User: Which surface does this minibinder cover on its target, a putative PIN family toxin component of a toxin-antitoxin system from an Elusimicrobiota bacterium?

The target sequence is: MKKIVVDTNIFISALLGSKSCQQIYEFLKEDKFQLVISENLVTELKSTLILAKFEFTKEEIDELIEHVLQKAQKVESTVKIDICRDPKDNIIIECAIAGKADFIVTGDEDLLTLKSFRKIPIITPKKFLEIIS

The starting binder is: MSEEEKRLEEARKALRRFRRKIKKLRKEKLSKEKRRKKLRKLRKIYQQLAEDEEELDVPDDLAREYYEATQELIELFLEIYSE

In silico complex, binder last:
């Protein structure tokens, strides 16, 4: 089973209607891959989704958070990475290293231009879906 | 021009119009509630763009433009609801 870290924006994208991100969320619920998440990424996910409660129902947001946390393997990040301008992007890389992820899945150009970090490929949702289907 | 190439060109144009609408809304001096209403209209447009992306086997450069537009929509969403 492939282990991945996803950019937390993938879940917001699914709520907004992205078909590839919705499919990734469905595959998470179907155990098609193992999600890896750190405490810092949990904090980032929750803070972003709190804002989404103004546009989506509380029940939708709470259910999404519950599924993600129920399915994810939690890891403790022990290294500090400071290669990206956005601290969120560094947190994603730190999580991937700690969890020995097979992929980082993101739509973020700053991460995608790296192509990989310590042999962990950084790929789009579309590419990831091609790999696991 | 093949039918597939014509559909890809139409998708690219629609995507770029969408991105311009996001940029315009970000600059407009509107009440928070009016901005939220326009955001909901943009979300409906995005739904159609997302269906087009799924239906078409878009090349990598267009796929990256789709993800850029998605990120821009997320940023606009967060800006509107964080104020």
């Amino acid at each position: 089973m492939k282990k991945i870290v996803v950019d937390t924006n993938i879940f917001i994208s699914a709520l907004l209607g992205s078909k590839s991100c919705q499919q990734i969320y469905e595959f998470l619920k179907e155990d098609k891959f193992q999600l890896v998440i750190s405490e810092n990424l949990v904090t980032e996910l929750k803070s972003t989704l709190i804002l989404a409660k103004f546009e989506f129902t509380k029940e939708e947001i709470d259910e999404l958070i519950e599924h993600v946390l129920q399915k994810a393997q939690k890891v403790e990040s022990t290294v500090k990475i400071d290669i990206c301008r956005d601290p969120k992007d560094n947190i994603i890389i730190e999580c991937a290293i700690a969890g020995k992820a097979d992929f980082i899945v993101t739509g973020d150009e700053d991460l995608l231009t790296l192509k990989s970090f310590r042999k962990i490929p950084i790929i789009t949702p579309k590419k990831f879906l091609e790999i696991i289907s | 021009m093949s039918e597939e190439e014509k559909r890809l060109e139409e998708a690219r144009k629609a995507l770029r119009r969408f991105r311009r609408k996001i940029k315009k809304l970000r600059k407009e001096k509107l009440s928070k509630e009016k901005r939220r209403k326009k955001l909901r209209k943009l979300r409906k447009i995005y739904q159609q763009l997302a269906e087009d992306e799924e239906e078409l086997d878009v090349p990598d450069d267009l796929a990256r433009e789709y993800y850029e537009a998605t990120q821009e929509l997320i940023e606009l969403f967060l800006e509107i609801y964080s104020e």

Reply: The binder's second and third helices and their connecting loop cover a mostly helical surface. It includes nonpolar target residues such as Ile12, Leu16 and Leu51, along with charged ones such as Lys19, Glu55, Glu109 and Lys126. All structures and binding outcomes here are computed, not measured. Each variant is compared with the reference, the best design so far.

User: Binder Tyr46, in helix 2, rests against target Leu16 and Ser18. Gain, loss or no change from Y46F?

Reply: Essentially no change is predicted. Phe46 keeps both contacts and adds target Gly17, suggesting that the hydroxyl is dispensable. The starting design remains the reference.

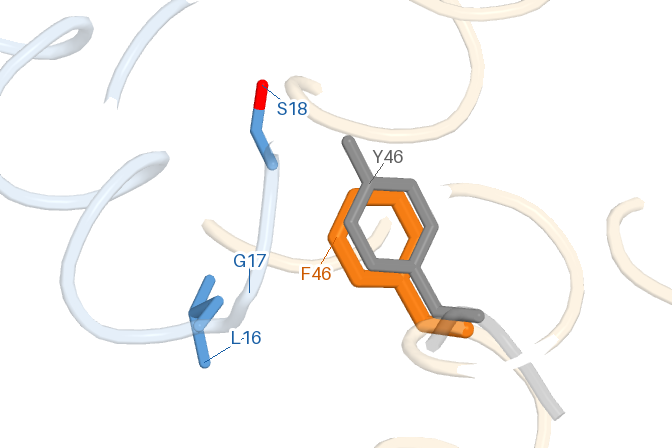
Y46F beside target Leu16, Gly17 and Ser18, with the old side chain gray, the new one orange and target residues blue. Only one of the repeated predictions is pictured each time, with dashes for its possible hydrogen bonds; a bond that most other predictions lack is treated as absent in the text.

User: Binder Leu73, in helix 3, touches target Leu16. Indicate whether L73P raises, lowers or preserves predicted binding.

Reply: It sharply lowers predicted binding, and no reliable pose emerges. Proline lacks a backbone amide hydrogen and probably distorts the helix, besides removing leucine's reach. Leu73 stays.

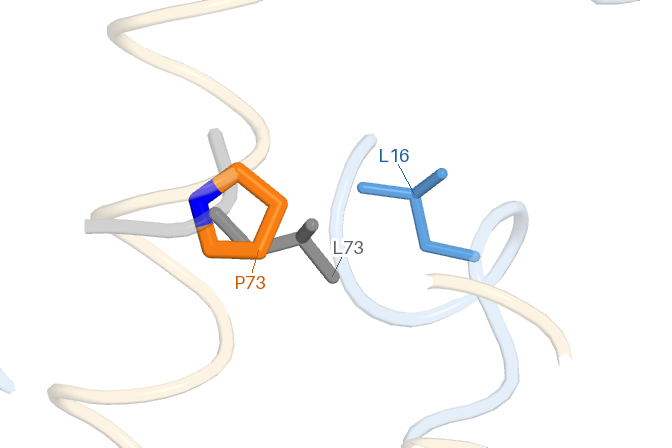
L73P with target Leu16.

User: Binder Asp60, early in helix 3, has no consistent target contact. Can I order D60E without worrying about losing predicted binding?

Reply: Yes, binding is predicted to improve. Glu60 has no consistent contact either, so the interface contacts don't explain the gain. D60E enters the reference.

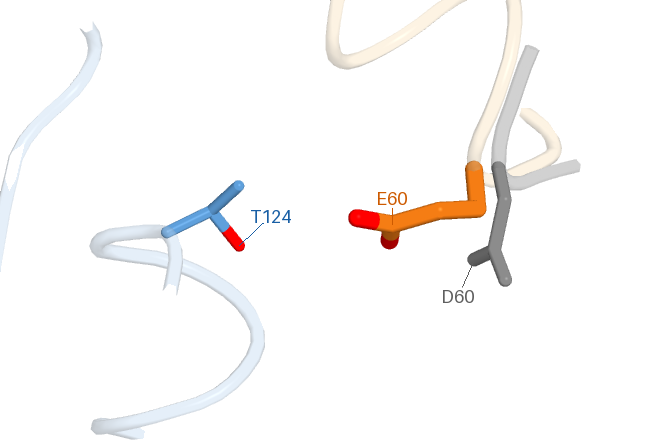
D60E with target Thr124.

User: Binder Glu51, in helix 2, lies against target Lys19 and forms a salt bridge with it. If the binder carried E51D, would predicted binding get stronger?

Reply: No, it is expected to stay about the same. Asp51 keeps the salt bridge without the packing, and binder Arg40 stops packing against target Glu55. Either acid seems adequate, and the reference keeps Glu51.

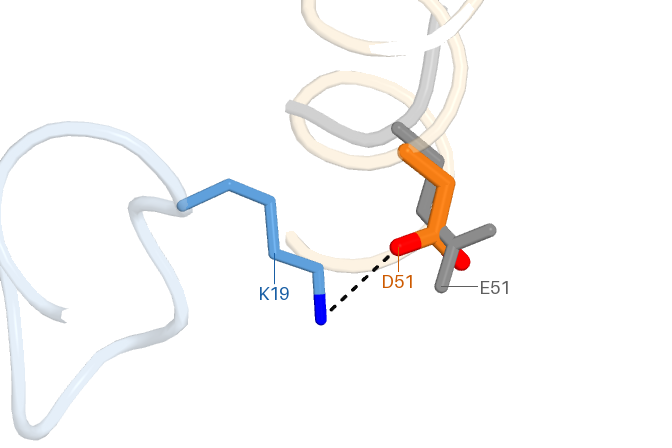
E51D with target Lys19.

User: Back at binder Leu73, which contacts target Leu16, how does L73V change predicted affinity?

Reply: It probably lowers it greatly, again leaving no trustworthy pose. Like proline, valine has less reach than leucine and suits a helix less well, so either packing or helix stability could be responsible. Leu73 is retained.

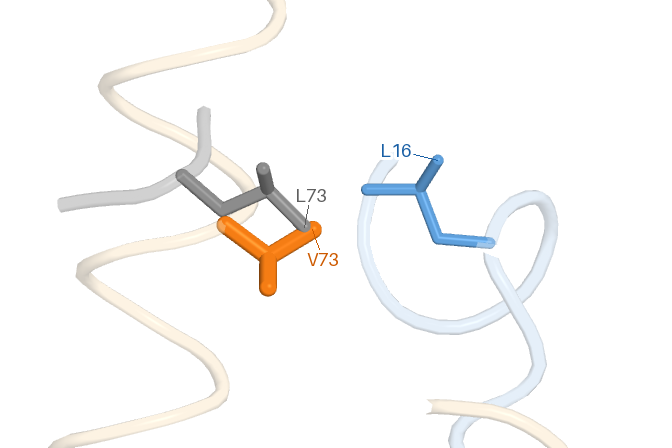
L73V with target Leu16.

User: Binder Phe77, in helix 3, meets target Leu51, Ala52, Glu55 and Phe56. Is the F77R variant worth synthesizing, judging by predicted binding?

Reply: No, it is predicted to bind far worse, and the complex cannot be modelled with confidence. Despite the nearby target Glu55, this patch is largely nonpolar, and burying a charge there is likely costly. The reference is unchanged.

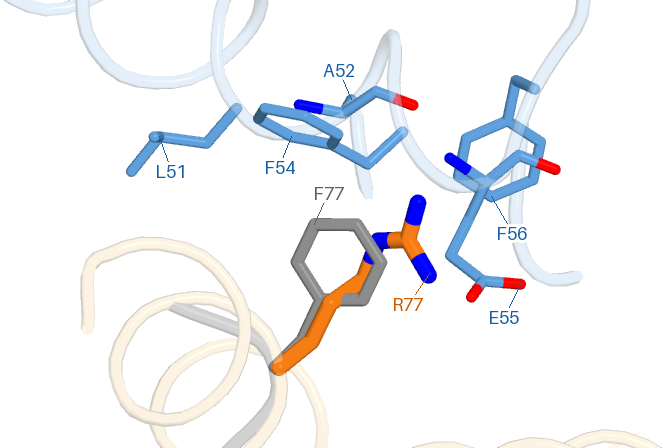
F77R laid onto the earlier design's pose, with target Leu51, Ala52, Phe54, Glu55 and Phe56.

User: Binder Tyr67, in helix 3, covers target Gly107, Thr124 and Pro125 and hydrogen bonds to the backbone of target Lys126. Gain, loss or no change from Y67I?

Reply: No real change is predicted. Ile67 still touches Gly107 and Thr124 but gives up the other two contacts. The binder's loop also loses its links to target Lys126, a salt bridge from Asp57 and a backbone hydrogen bond from Val58. That polar network appears less important than it looks, though the reference keeps Tyr67.

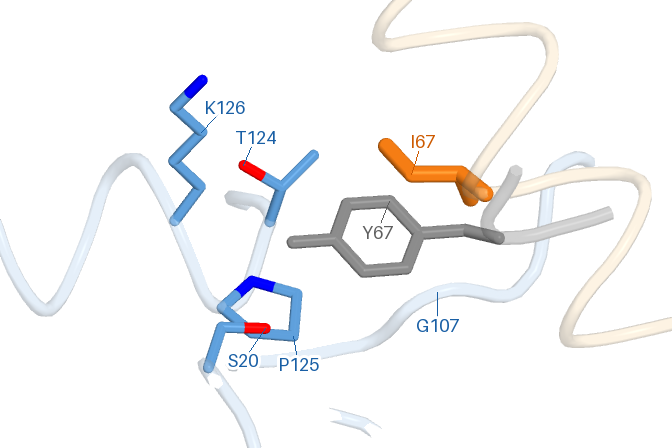
Y67I with target Ser20, Gly107, Thr124, Pro125 and Lys126.

User: Return to binder Phe77, against target Leu51, Ala52, Glu55 and Phe56. Does F77I raise, lower or preserve predicted binding?

Reply: It raises predicted binding substantially. Ile77 keeps target Ala52 and Glu55, leaves Leu51 and Phe56, and reaches Leu16.

Helix 2 adjusts too: binder Leu39 now touches target Glu55, and binder Arg43 hydrogen bonds to that residue's backbone. Binder Arg40 loses its packing and salt bridge with Glu55, and Arg43 leaves target Phe56. A nonpolar side chain more compact than the ring may let both helices seat better. F77I joins D60E in the reference.

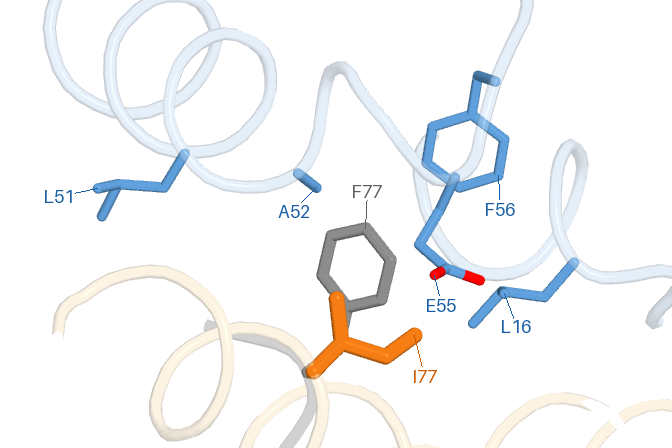
F77I with target Leu16, Leu51, Ala52, Glu55 and Phe56.

User: In this reference, binder Glu60 hydrogen bonds to target Thr124. Can I order E60W without risking a drop in predicted binding?

Reply: No, binding is expected to drop a long way. Trp60 trades that bond for contact with target Lys127 and Glu130, including a hydrogen bond to Glu130. A bulky ring may fit poorly at this charged edge, although the new contacts alone don't explain the loss. Glu60 stays.

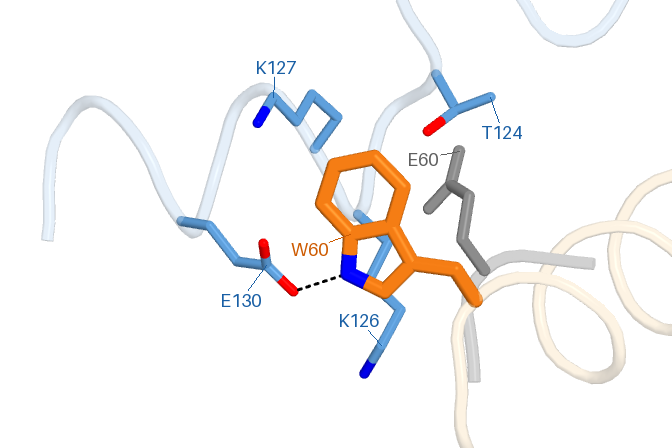
E60W with target Thr124, Lys126, Lys127 and Glu130.

User: If the binder carried E60D, restoring the original residue in place of the glutamate bonded to target Thr124, would predicted binding get stronger?

Reply: No, predicted binding stays about level. Asp60 lacks that bond and sits near the like charge of target Glu130. So the bond seems unnecessary, and glutamate's earlier advantage is not evident with Ile77 present. The reference still carries Glu60.

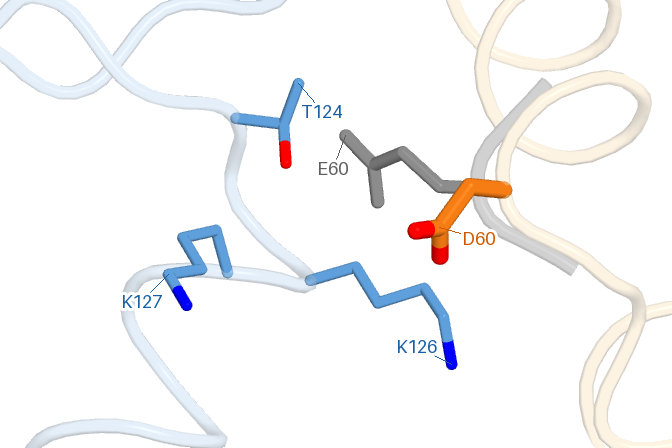
E60D with target Thr124, Lys126 and Lys127.

User: Binder Glu54, at the end of helix 2, leans on target Lys19. How does E54P change predicted affinity?

Reply: It probably lowers it severely. Pro54 only grazes target Lys126, while binder Glu53 takes up contacts with target Ser18 and Lys19. Farther away, binder Leu39 loses target Glu55, and binder Arg43 loses both target Leu16 and its bond to the Glu55 backbone. Proline plausibly distorts the helix end and shifts how the whole helix sits. Glu54 is kept.

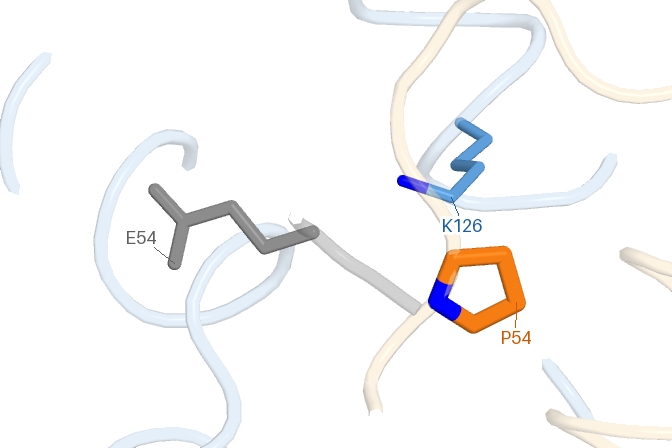
E54P with target Lys126, the old binder laid onto the new pose.

User: Binder Ile77 contacts target Leu16, Ala52 and Glu55. Is I77V worth synthesizing if I want tighter predicted binding?

Reply: No, it is predicted to bind much worse. Val77 retains only target Glu55. Removing one methylene apparently leaves it too short to span Leu16 and Ala52. Together with phenylalanine and arginine, this suggests a site particular about both size and polarity. Ile77 remains.

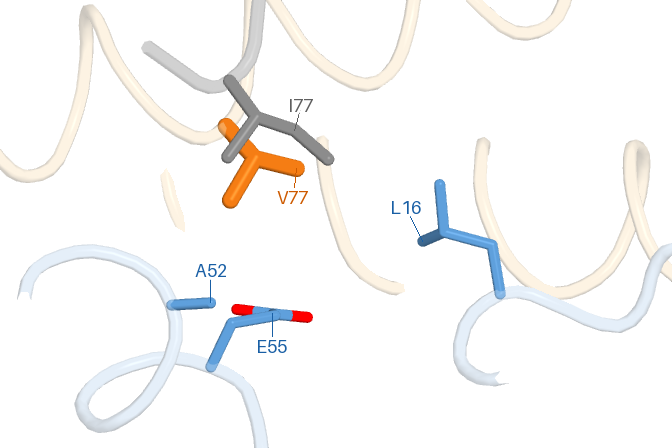
I77V with target Leu16, Ala52 and Glu55.

User: Binder Arg36, in helix 2, just brushes target Phe54. Gain, loss or no change from R36Y?

Reply: The prediction is about unchanged. Tyr36 finds no lasting contact, so this position is probably too peripheral for a ring to engage that phenylalanine. The reference keeps Arg36.

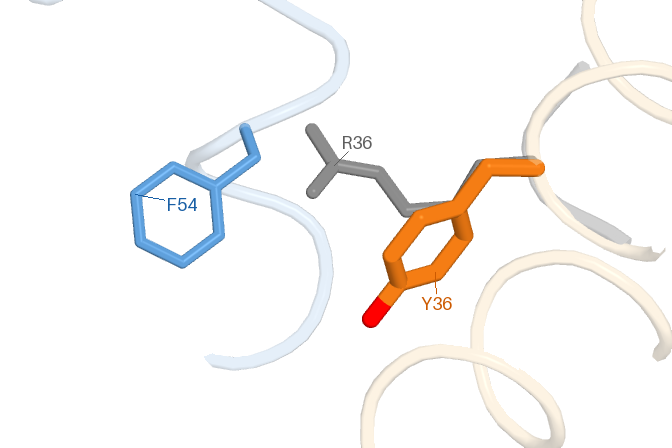
R36Y with target Phe54.

User: Binder Glu51 now makes only glancing contact with target Lys19. Indicate whether E51Y raises, lowers or preserves predicted binding.

Reply: It lowers predicted binding. Tyr51 lies against target Lys19, binder Ala63 meets target Lys126, and binder Tyr67 gains target Ile10 and Cys21 while losing its bond to the Lys126 backbone. Since aspartate is tolerated, a negative charge may suit the neighborhood of Lys19 better than a ring does. Glu51 stays.

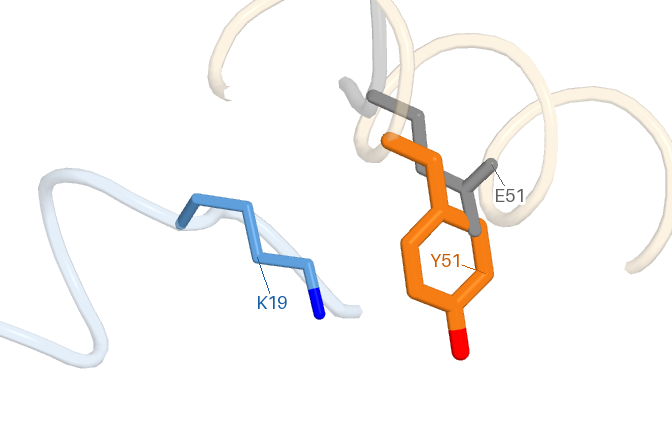
E51Y with target Lys19.

User: Binder Tyr46 currently sits against target Leu16 and Gly17. Can I order Y46H without worrying about predicted binding?

Reply: No, binding is expected to drop. His46 still touches target Leu16 and hydrogen bonds to its backbone, but loses Gly17. Binder Tyr67 also loses its bond to the target Lys126 backbone, though Y67I tolerates that loss. Given the phenylalanine result, position 46 seems to prefer a larger, less polar ring than histidine's. Tyr46 is retained.

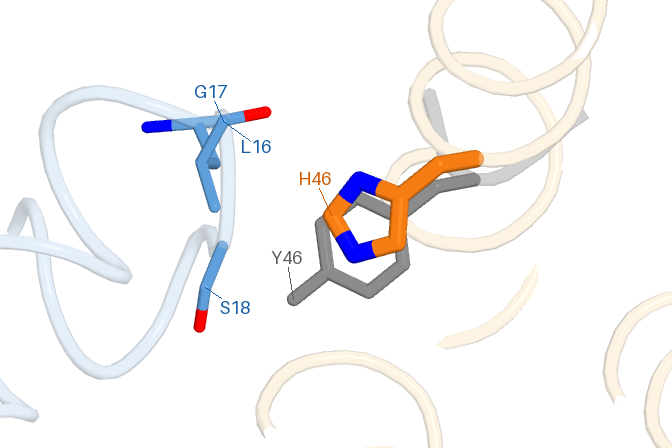
Y46H with target Leu16, Gly17 and Ser18.

User: Binder Gln71, in helix 3, hydrogen bonds to target Asn9. If the binder carried Q71N, would predicted binding get stronger?

Reply: Yes, it is predicted to get stronger. Asn71 bonds to the same target residue, so the contacts offer no clear explanation. A shorter, less flexible amide may make that bond more economically. Q71N is added to the reference.

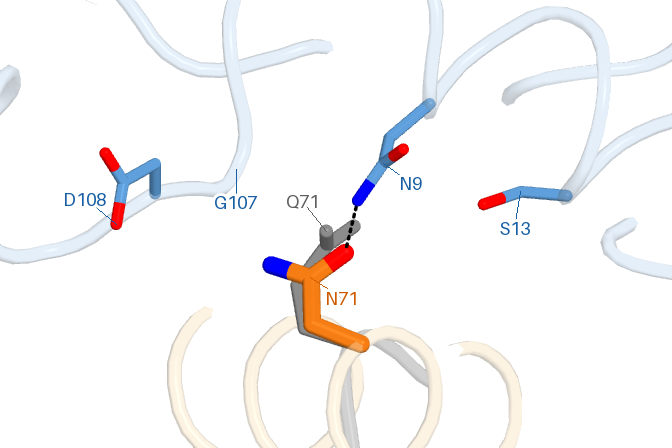
Q71N with target Asn9, Ser13, Gly107 and Asp108.

User: Binder Ile74, in helix 3, nestles against target Asn9, Ile12 and Leu16. How does I74T change predicted affinity?

Reply: It probably lowers it. Thr74 holds only target Ile12, binder Asn71 loses its bond to target Asn9, and binder Ile77 leaves target Ala52. Binder Arg43 swaps its bond to the target Glu55 backbone for packing against Glu55 and Phe56, and binder Tyr67 gains a bond to target Ser20. The smaller, polar threonine likely underfills this patch and unsettles its neighbors. Ile74 stays.

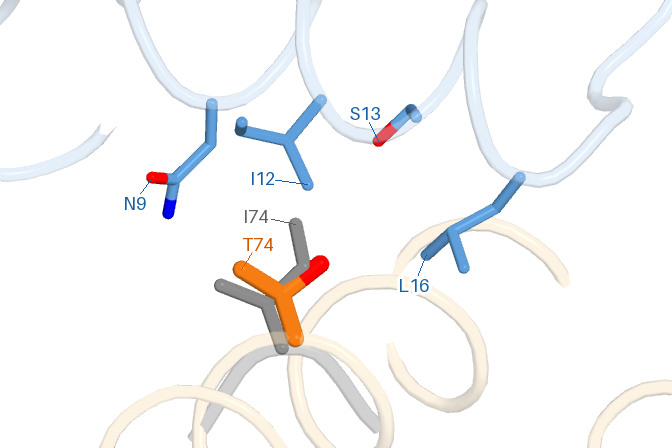
I74T with target Asn9, Ile12, Ser13 and Leu16.

User: Which design comes out best, and what does this target want from a binder?

Reply: The best carries D60E, F77I and Q71N, with a confidently modelled interface and far better predicted binding than the start.

Its sequence is: MSEEEKRLEEARKALRRFRRKIKKLRKEKLSKEKRRKKLRKLRKIYQQLAEDEEELDVPEDLAREYYEATNELIELILEIYSE

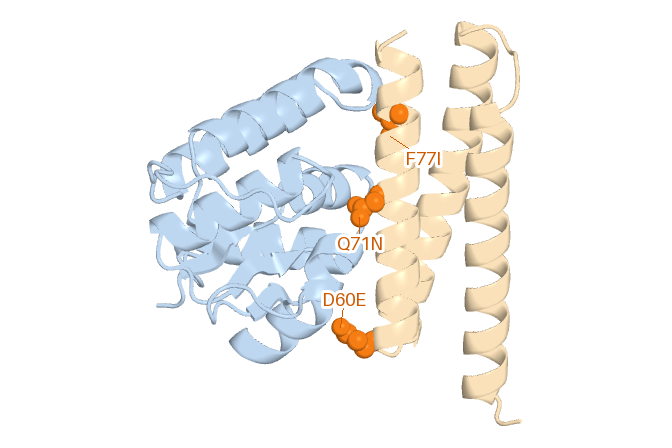
The final complex, with the target pale blue, the binder pale orange and side chains that differ from the start as orange spheres.

The predictions favor a closely fitted nonpolar core around target Leu16, supplied by binder Leu73, Ile74 and Ile77, with tyrosine or phenylalanine at 46. Position 77 gives the largest gain, with isoleucine preferred to phenylalanine, valine or arginine.

Around that core, they favor asparagine at binder position 71 facing target Asn9, and an acid at 51 and 60. Binder positions 36 and 67 tolerate the replacements tried. Binder Arg43 and Tyr81 engage target Glu55, and binder Arg64 pairs with target Glu109, but their importance is untested.

The predictions disfavor proline at binder positions 54 and 73, valine at 73 and 77, threonine at 74, histidine at 46, a positive charge at 77, and bulky rings in place of the acids at 51 and 60.